Residue Changes at a Computed Nanobody Interface on the BQ2448_7271 Protein

The target is the BQ2448_7271 protein from Microbotryum, in a sequence that may be only one domain of it. The binder is a nanobody. Everything said here about structure or binding is a prediction model's reading of the interface, not a laboratory result. Residues are numbered sequentially along each chain, so the nanobody's numbers follow no standard antibody scheme.

Target sequence: MPVQSIKSEAQYKEIVGASGLTAIQFIAPWDEASKSLAPKFEGYSLSKNFSNVKFYKADINEHEDIGMASGVKNHTFRFLKDGQVKAEFKGDNYAALEASRNCPTGINPLY

Starting binder sequence: EVQLVESGGGLVQAGGSLRLSCVASGIAFGRLLLAWYRQPPGNERDWVATIFLFLQEYADSVKGRFTVSRDNAKNTLYLQMNSLEPEDTATYYCWDTLDKIWGQGTLVTVSS

This is the structural model for those sequences.
């Protein structure tokens, strides 16, 4: 299923409150990784292995209300299950190594 | 029911390589966020690597030597382990973070 654009705060709130698995790319046009990683995110959205996941994108520059509602200020991938944020990867090529620090539930237990 | 099955462990000489596999059975919710852990003999389970879609993170002790990857068509997570050291001896587990499921483990023994 192709990546669907989130175009309003109301739509964003509906999507993040939904049951099931949701993946969102928050696009920051000043961040080069937003452009370079978007085709890869699209590739996952079209894979049958992820047919149970709903894939979205939101441009936080075009839709400042979504940026404010989500608390996202820069390029971010966010994954939700049943309305709960389960994982988040922030940054661009310069901050790709940051991804592990920001998973409160799965990536960085005291593991 | 979702299950994870690791394979590919064995005895290898120091400096050698192994490829571990973790096959997920069923149509799992959690194939988006998969990880490798290892438990050295007599020790706690330590994080090794995580893959989130196409993003990868590694423990400092394995950076540059280990590579995590996935084959979506085969529902398989891989761990390529190069330049193995005796300290890498452990039972290796795959972990499905969203479904909270461990695999059974596969033993890797690195001899000097």

The site poses a mixed chemical problem. The target offers a greasy, largely aromatic surface (L21, F41, Y44, F50, V53, F77, F79, F89), but lysines K40, K81 and K86 lie among these residues, and the loop from K48 to V53 adds polar N49, S51 and N52. A binder must cover the greasy part without stranding charge there, and still satisfy the polar groups. In the starting pose, CDR2 residues F52, L53, F54 and L55 cover much of the aromatic surface, L32 of CDR1 packs against F50, V53 and F79, and D99 of CDR3 forms a salt bridge with K81. Each trial below is compared with the running best, which at first is this starting design.

1. Trial 1 makes the change T50V, at the start of CDR2. Carrying T50V, the binder is predicted to attach to the target with about equal firmness, and the running best stays as it was. T50 has no lasting contact with the target. V50 packs on the target's Y94, but the pose shifts as well. One nonpolar contact at the margin probably adds little.

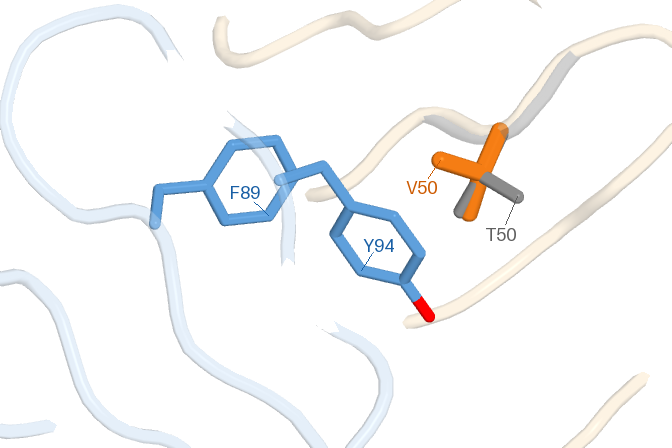
Close-up of T50V, with the old side chain in gray, the new one in orange and the target's F89 and Y94 in blue. In every panel, a dashed line is a polar contact in that particular model; the discussion ignores those that don't recur across predictions.

2. Trial 2 makes the change L32E in CDR1. Here L32E is predicted to lower binding, so it is not kept. L32 lies against the target's F50, V53 and F79, whereas for E32 the model finds no placement it can trust. The likely reason is charge: a carboxylate is poorly suited to three nonpolar neighbors.

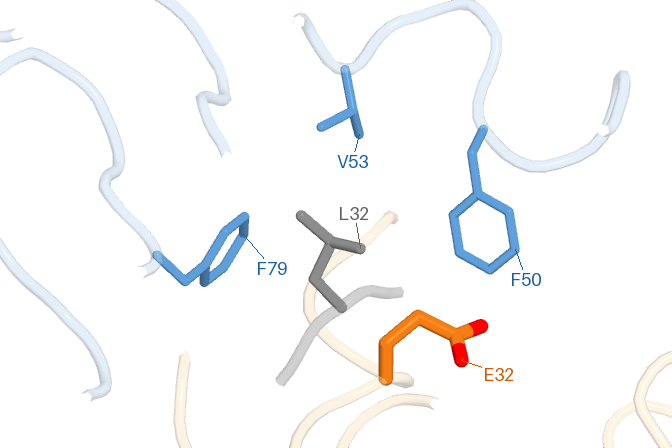
Close-up of L32E beside the target's F50, V53 and F79.

3. Trial 3 combines A28V in CDR1 with F54L and L55K in CDR2. Shown here is the binder carrying all three, which is predicted to underperform the running best; the changes are dropped. A28 only grazes the target's N52, but F54 covers L37, K40, F41, Y44 and F77, and L55 packs on F77 and F89. The variant has no reliable pose. F54L gives up an aromatic ring and L55K brings charge to a greasy patch. Either could be costly, and the trial cannot separate them.

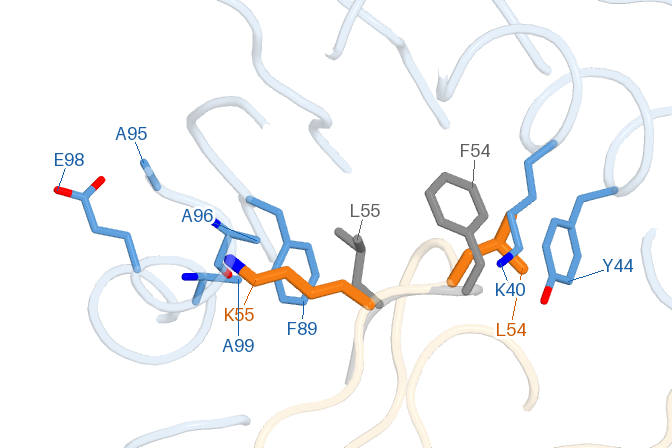
Close-up of F54L and L55K, laid onto the earlier design's pose, with target residues including K40, Y44 and F89.

4. Trial 4 pairs L32S in CDR1 with F54Y in CDR2. Per the model, the pair probably impairs recognition of the target badly, and the running best is unchanged. L32 and F54 both sit on nonpolar surface, the first at F50, V53 and F79, the second chiefly at L37, F41, Y44 and F77. Neither replacement is placed with confidence. Both add a hydroxyl to greasy surroundings, and serine is also much smaller than leucine, but the blame cannot be divided.

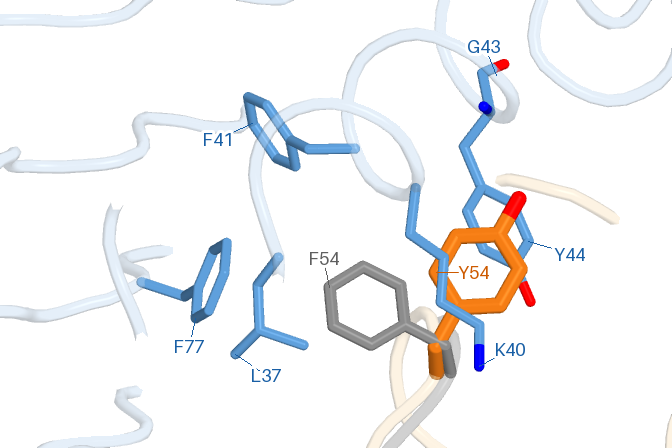
Close-up of F54Y, laid onto the earlier design's pose, with target residues including L37, K40, F41, Y44 and F77.

5. Trial 5 makes the change A28R in CDR1. Carrying A28R, the binder is predicted to attach to the target more firmly, and it becomes the running best. R28 itself holds no steady contact. Nearby, the backbone of F29 gains a hydrogen bond to the target's N52, and G30 gains a backbone-to-backbone hydrogen bond with N49, while the salt bridge from D99 to K81 disappears. The arginine's own contacts therefore do not explain the gain.

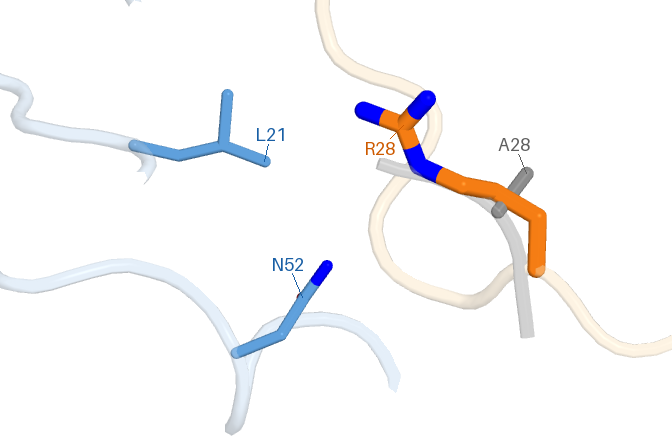
Close-up of A28R near the target's L21 and N52.

6. Trial 6 makes the change F54E in CDR2. Here F54E is predicted to lower binding, and it is not carried forward. F54 spans the target's L37, K40, F41, Y44 and F77; E54 keeps only K40. The pose shifts, and the new hydrogen bonds from F29 and G30 are lost, although F29 gains packing on L21, T22 and V53. Attraction between glutamate and lysine apparently does not repay the lost aromatic cover.

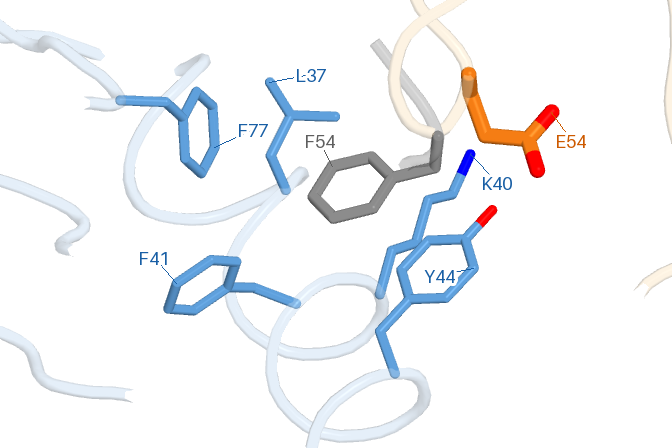
Close-up of F54E among the target's L37, K40, F41, Y44 and F77.

7. Trial 7 combines G30M in CDR1, L53W in CDR2 and K100Y in CDR3. Shown here is the binder with these three changes, which is predicted to underperform the running best by a wide margin; none is retained. G30 holds its backbone bond with the target's N49, L53 packs on F41, Y44 and F50, and K100 forms a salt bridge with E98. No dependable pose emerges for the variant. K100Y removes a useful charge and L53W adds much bulk, but their shares remain unknown.

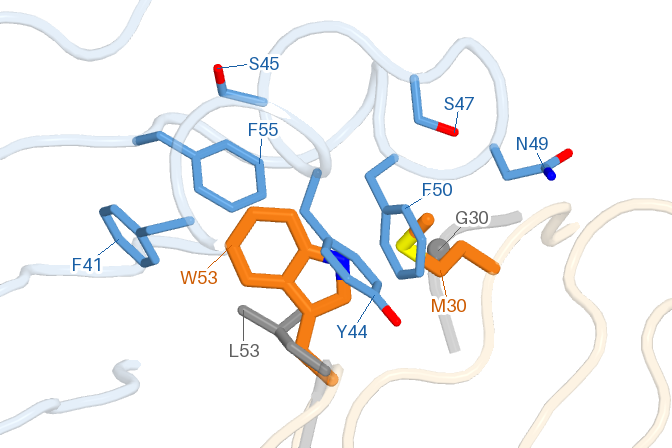
Close-up of L53W and G30M, laid onto the earlier design's pose, with target residues including F41, Y44, N49 and F50.

8. Trial 8 makes the change F52Y in CDR2. Per the model, F52Y probably enhances recognition of the target, and it joins the running best. F52 packs on the target's F79 and F89; Y52 keeps both and adds A87 and Y94. The pose shifts, restoring the salt bridge from D99 to K81 but costing F29 its hydrogen bond to N52. Tyrosine plausibly suits this spot because it keeps the aromatic ring while adding a polar group.

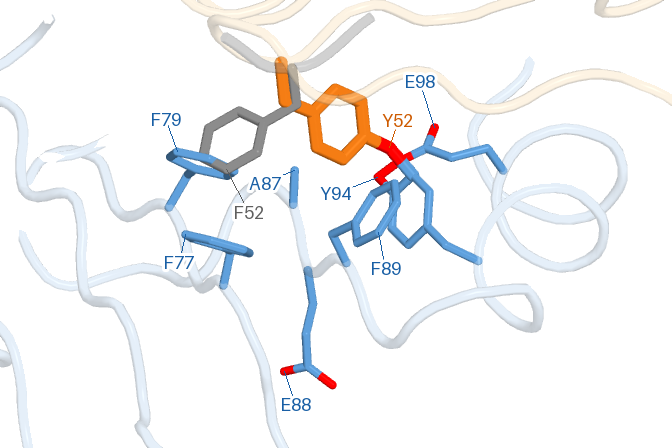
Close-up of F52Y with target residues including F77, F79, A87, F89 and Y94.

9. Trial 9 makes the change G30T in CDR1. Carrying G30T, the binder is predicted to attach to the target far less firmly, and the glycine stays. G30 has a backbone bond with the target's N49; T30 instead packs on L21 and V53. As the pose shifts, F29 loses N52 and L33 loses F79, while N72 gains packing on N49. The new side chain's contacts probably do not offset this wider disturbance.

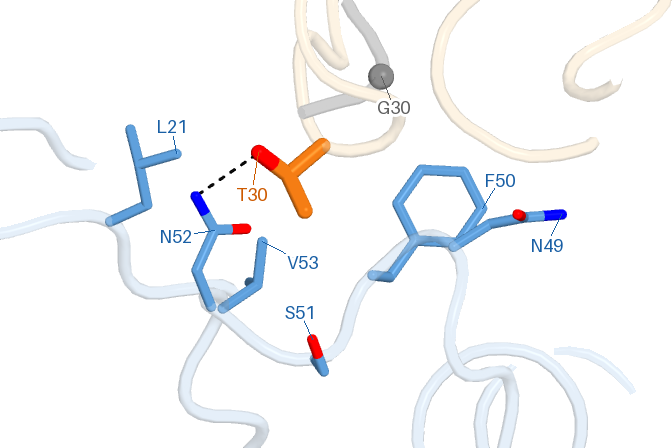
Close-up of G30T, with the old binder laid onto the new pose, near target residues including L21, N49, N52 and V53.

10. Trial 10 returns to F54E, now in the background that carries A28R and F52Y. Here F54E is predicted to lower binding severely, and F54 remains. The phenylalanine still packs on the target's L37, K40, F41, Y44 and F77, but this time the glutamate has no trustworthy pose at all. As before, a charged side chain is probably a poor substitute for an aromatic one on this mostly nonpolar surface.

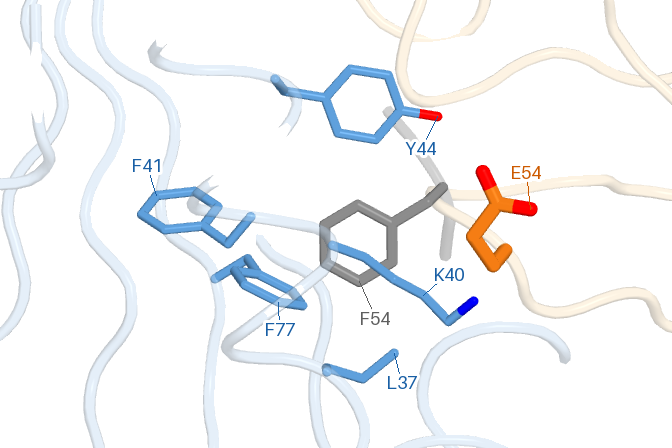
Close-up of F54E in the later background, with the target's L37, K40, F41, Y44 and F77.

11. Trial 11 combines G30T and L33V in CDR1 with L98M in CDR3. Shown here is the binder carrying the three together, which is predicted to outperform the running best and so replaces it. T30 loses the backbone bond with the target's N49 but packs on L21, F50 and V53 and hydrogen-bonds to N52. V33 keeps L33's contacts with F79 and A87. M98 packs on F79, L80 and K86, giving up L98's backbone bond to K81. Since G30T alone fared badly, its value probably depends on its partners, though which one matters is unresolved.

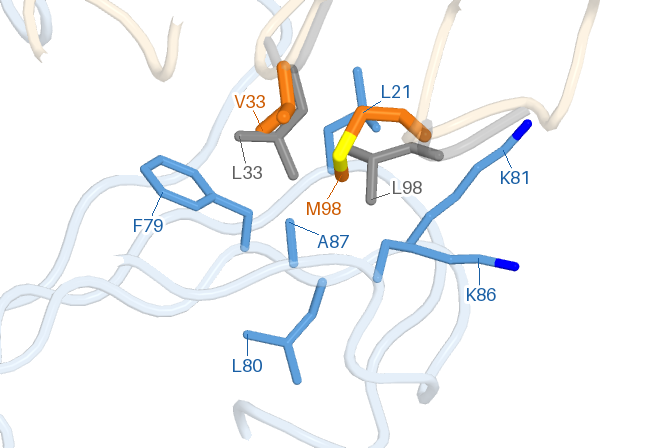
Close-up of L98M and L33V, with the old binder laid onto the new pose, near target residues including L21, F79, L80, K86 and A87.

12. Trial 12 pairs Y52N with E57D, both in CDR2. Per the model, the pair probably impairs recognition of the target severely, and neither change is kept. Y52 packs on the target's F79, A87, E88 and F89, while E57 only brushes N93. The variant cannot be placed with confidence. Asparagine is polar but has no ring, so losing Y52's aromatic cover is the likelier cost, though E57D is not excluded.

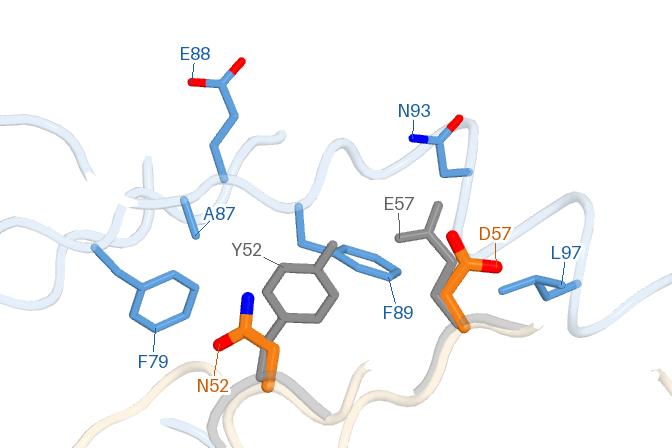
Close-up of Y52N and E57D, laid onto the earlier design's pose, with target residues including F79, A87, F89 and N93.

13. Trial 13 pairs R31I with L32P, neighbors in CDR1. Carrying both, the binder is predicted to attach to the target more firmly, and it becomes the running best. I31, like R31, makes only slight contact with the target's F50. P32 keeps L32's packing on L21 and F50 but gives up V53 and F79. Meanwhile, T30 gains a backbone-to-backbone hydrogen bond with N49, and F29 packs on N52. These loop contacts may outweigh the lost packing, but the trial does not show which change brings them.

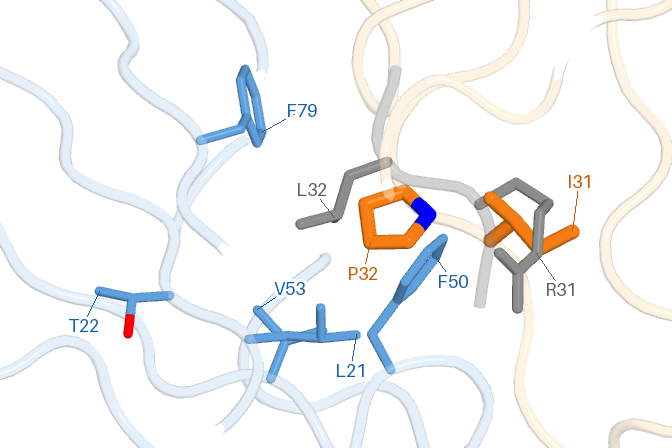
Close-up of L32P and R31I near target residues including L21, F50, V53 and F79.

14. Trial 14 makes the change T30I in CDR1. Here T30I is predicted to lower binding, so T30 stays. I30 keeps both the backbone bond with the target's N49 and the packing on N49 and F50; the only listed loss is P32's contact with F50. The contacts explain little. One possible factor is polarity, since isoleucine lacks threonine's hydroxyl beside a polar asparagine.

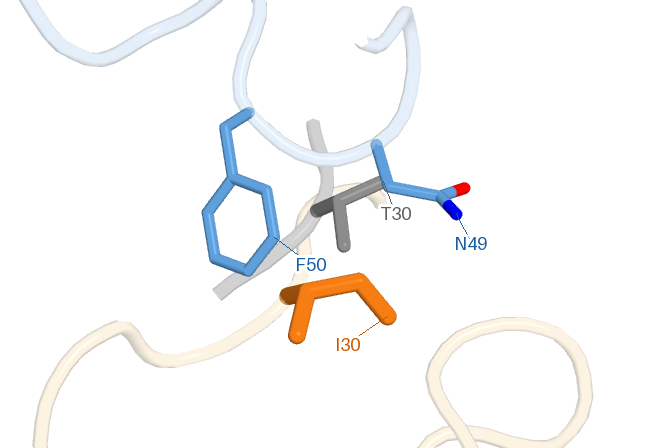
Close-up of T30I beside the target's N49 and F50.

15. Trial 15 makes the change P32A in CDR1. Shown here is the binder carrying P32A, which is predicted to underperform the running best by a large margin; the proline is retained. P32 packs on the target's L21 and F50, whereas the model offers no firm pose for A32. Alanine is nonpolar too, so size is the more likely problem: it may be too small to cover these residues.

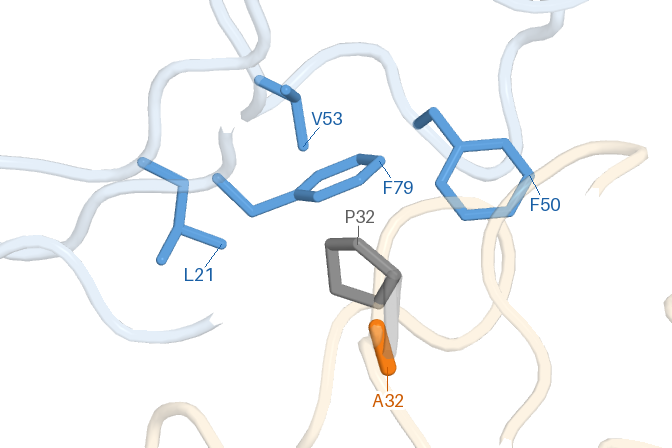
Close-up of P32A, laid onto the earlier design's pose, with the target's L21, F50, V53 and F79.

16. Trial 16 pairs Y52F with L53Y in CDR2. Per the model, the pair probably impairs recognition of the target badly, and the running best stands. Y52 packs on the target's F79, A87, E88 and F89, and its side chain hydrogen-bonds to the backbone of E88. L53 packs on F41, Y44, F50 and F79. Neither new residue has a credible placement. Y52F must lose the side-chain hydrogen bond, while L53Y adds bulk and a hydroxyl; either may contribute.

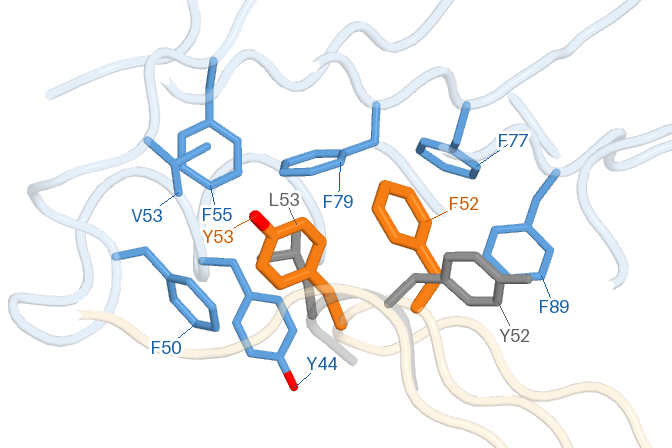
Close-up of L53Y and Y52F with target residues including Y44, F50, F77, F79 and F89.

17. Trial 17 combines Y52L, L53V and E57D, all in CDR2. Carrying the three, the binder is predicted to attach to the target far less firmly, and all are discarded. Y52 and L53 hold the contacts described in the previous trial, and E57 barely reaches the target's F89. Again no usable pose results. Y52L removes both ring and hydroxyl and L53V shortens a packing side chain, so lost cover is a reasonable but unseparated explanation.

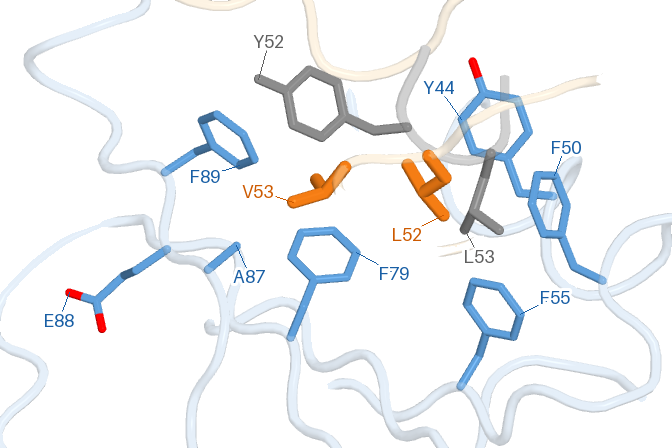
Close-up of Y52L and L53V with target residues including Y44, F50, F79, E88 and F89.

The overall best is the design from trial 13, which carries A28R, G30T, R31I, L32P, L33V, F52Y and L98M. It is predicted to bind far better than the starting design.

Final binder sequence: EVQLVESGGGLVQAGGSLRLSCVASGIRFTIPVLAWYRQPPGNERDWVATIYLFLQEYADSVKGRFTVSRDNAKNTLYLQMNSLEPEDTATYYCWDTMDKIWGQGTLVTVSS

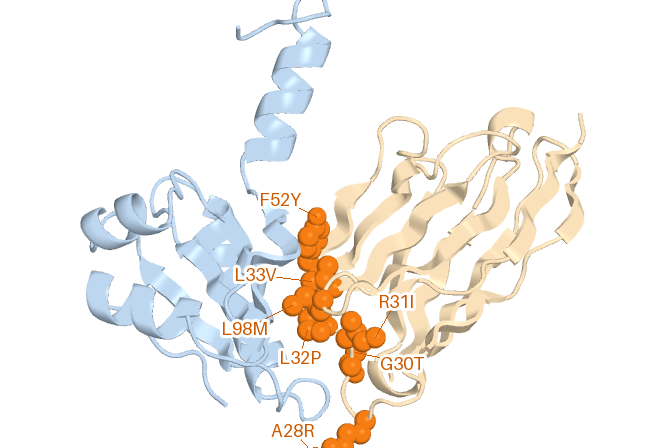
The whole final complex, with the target in pale blue, the binder in pale orange and the side chains that differ from the start as orange spheres.

What this target wants from a binder, as far as the predictions show, is a nonpolar CDR2 core with polar groups placed at particular points. Position 54 favors phenylalanine against L37, F41, Y44 and F77: glutamate alone is disfavored twice, and leucine and tyrosine appear only in losing combinations. Position 52 favors tyrosine, whose ring covers F79 and F89 while its hydroxyl can serve the backbone of E88. Position 53 favors leucine, since tryptophan, tyrosine and valine all fare poorly, though never alone. L55 packs on F77 and F89, where lysine is a doubtful choice.

In CDR1, position 32 needs a nonpolar side chain of some size against L21 and F50. Proline serves in the final design, while glutamate and alanine are disfavored. Position 30 favors threonine near N49, but only in a suitable background. Arginine at 28 helps for reasons the contacts do not reveal, and position 50 seems tolerant.

In CDR3, M98 supplies nonpolar cover over L21, F79 and L80, and D99 offers a charge partner for K81. K100 lies near the target's K86, a like-charge pairing that remains a possible weakness, although the one replacement tried there came within a losing trio. Above all, the predictions advise against placing charge on the aromatic surface or trimming the side chains that cover it.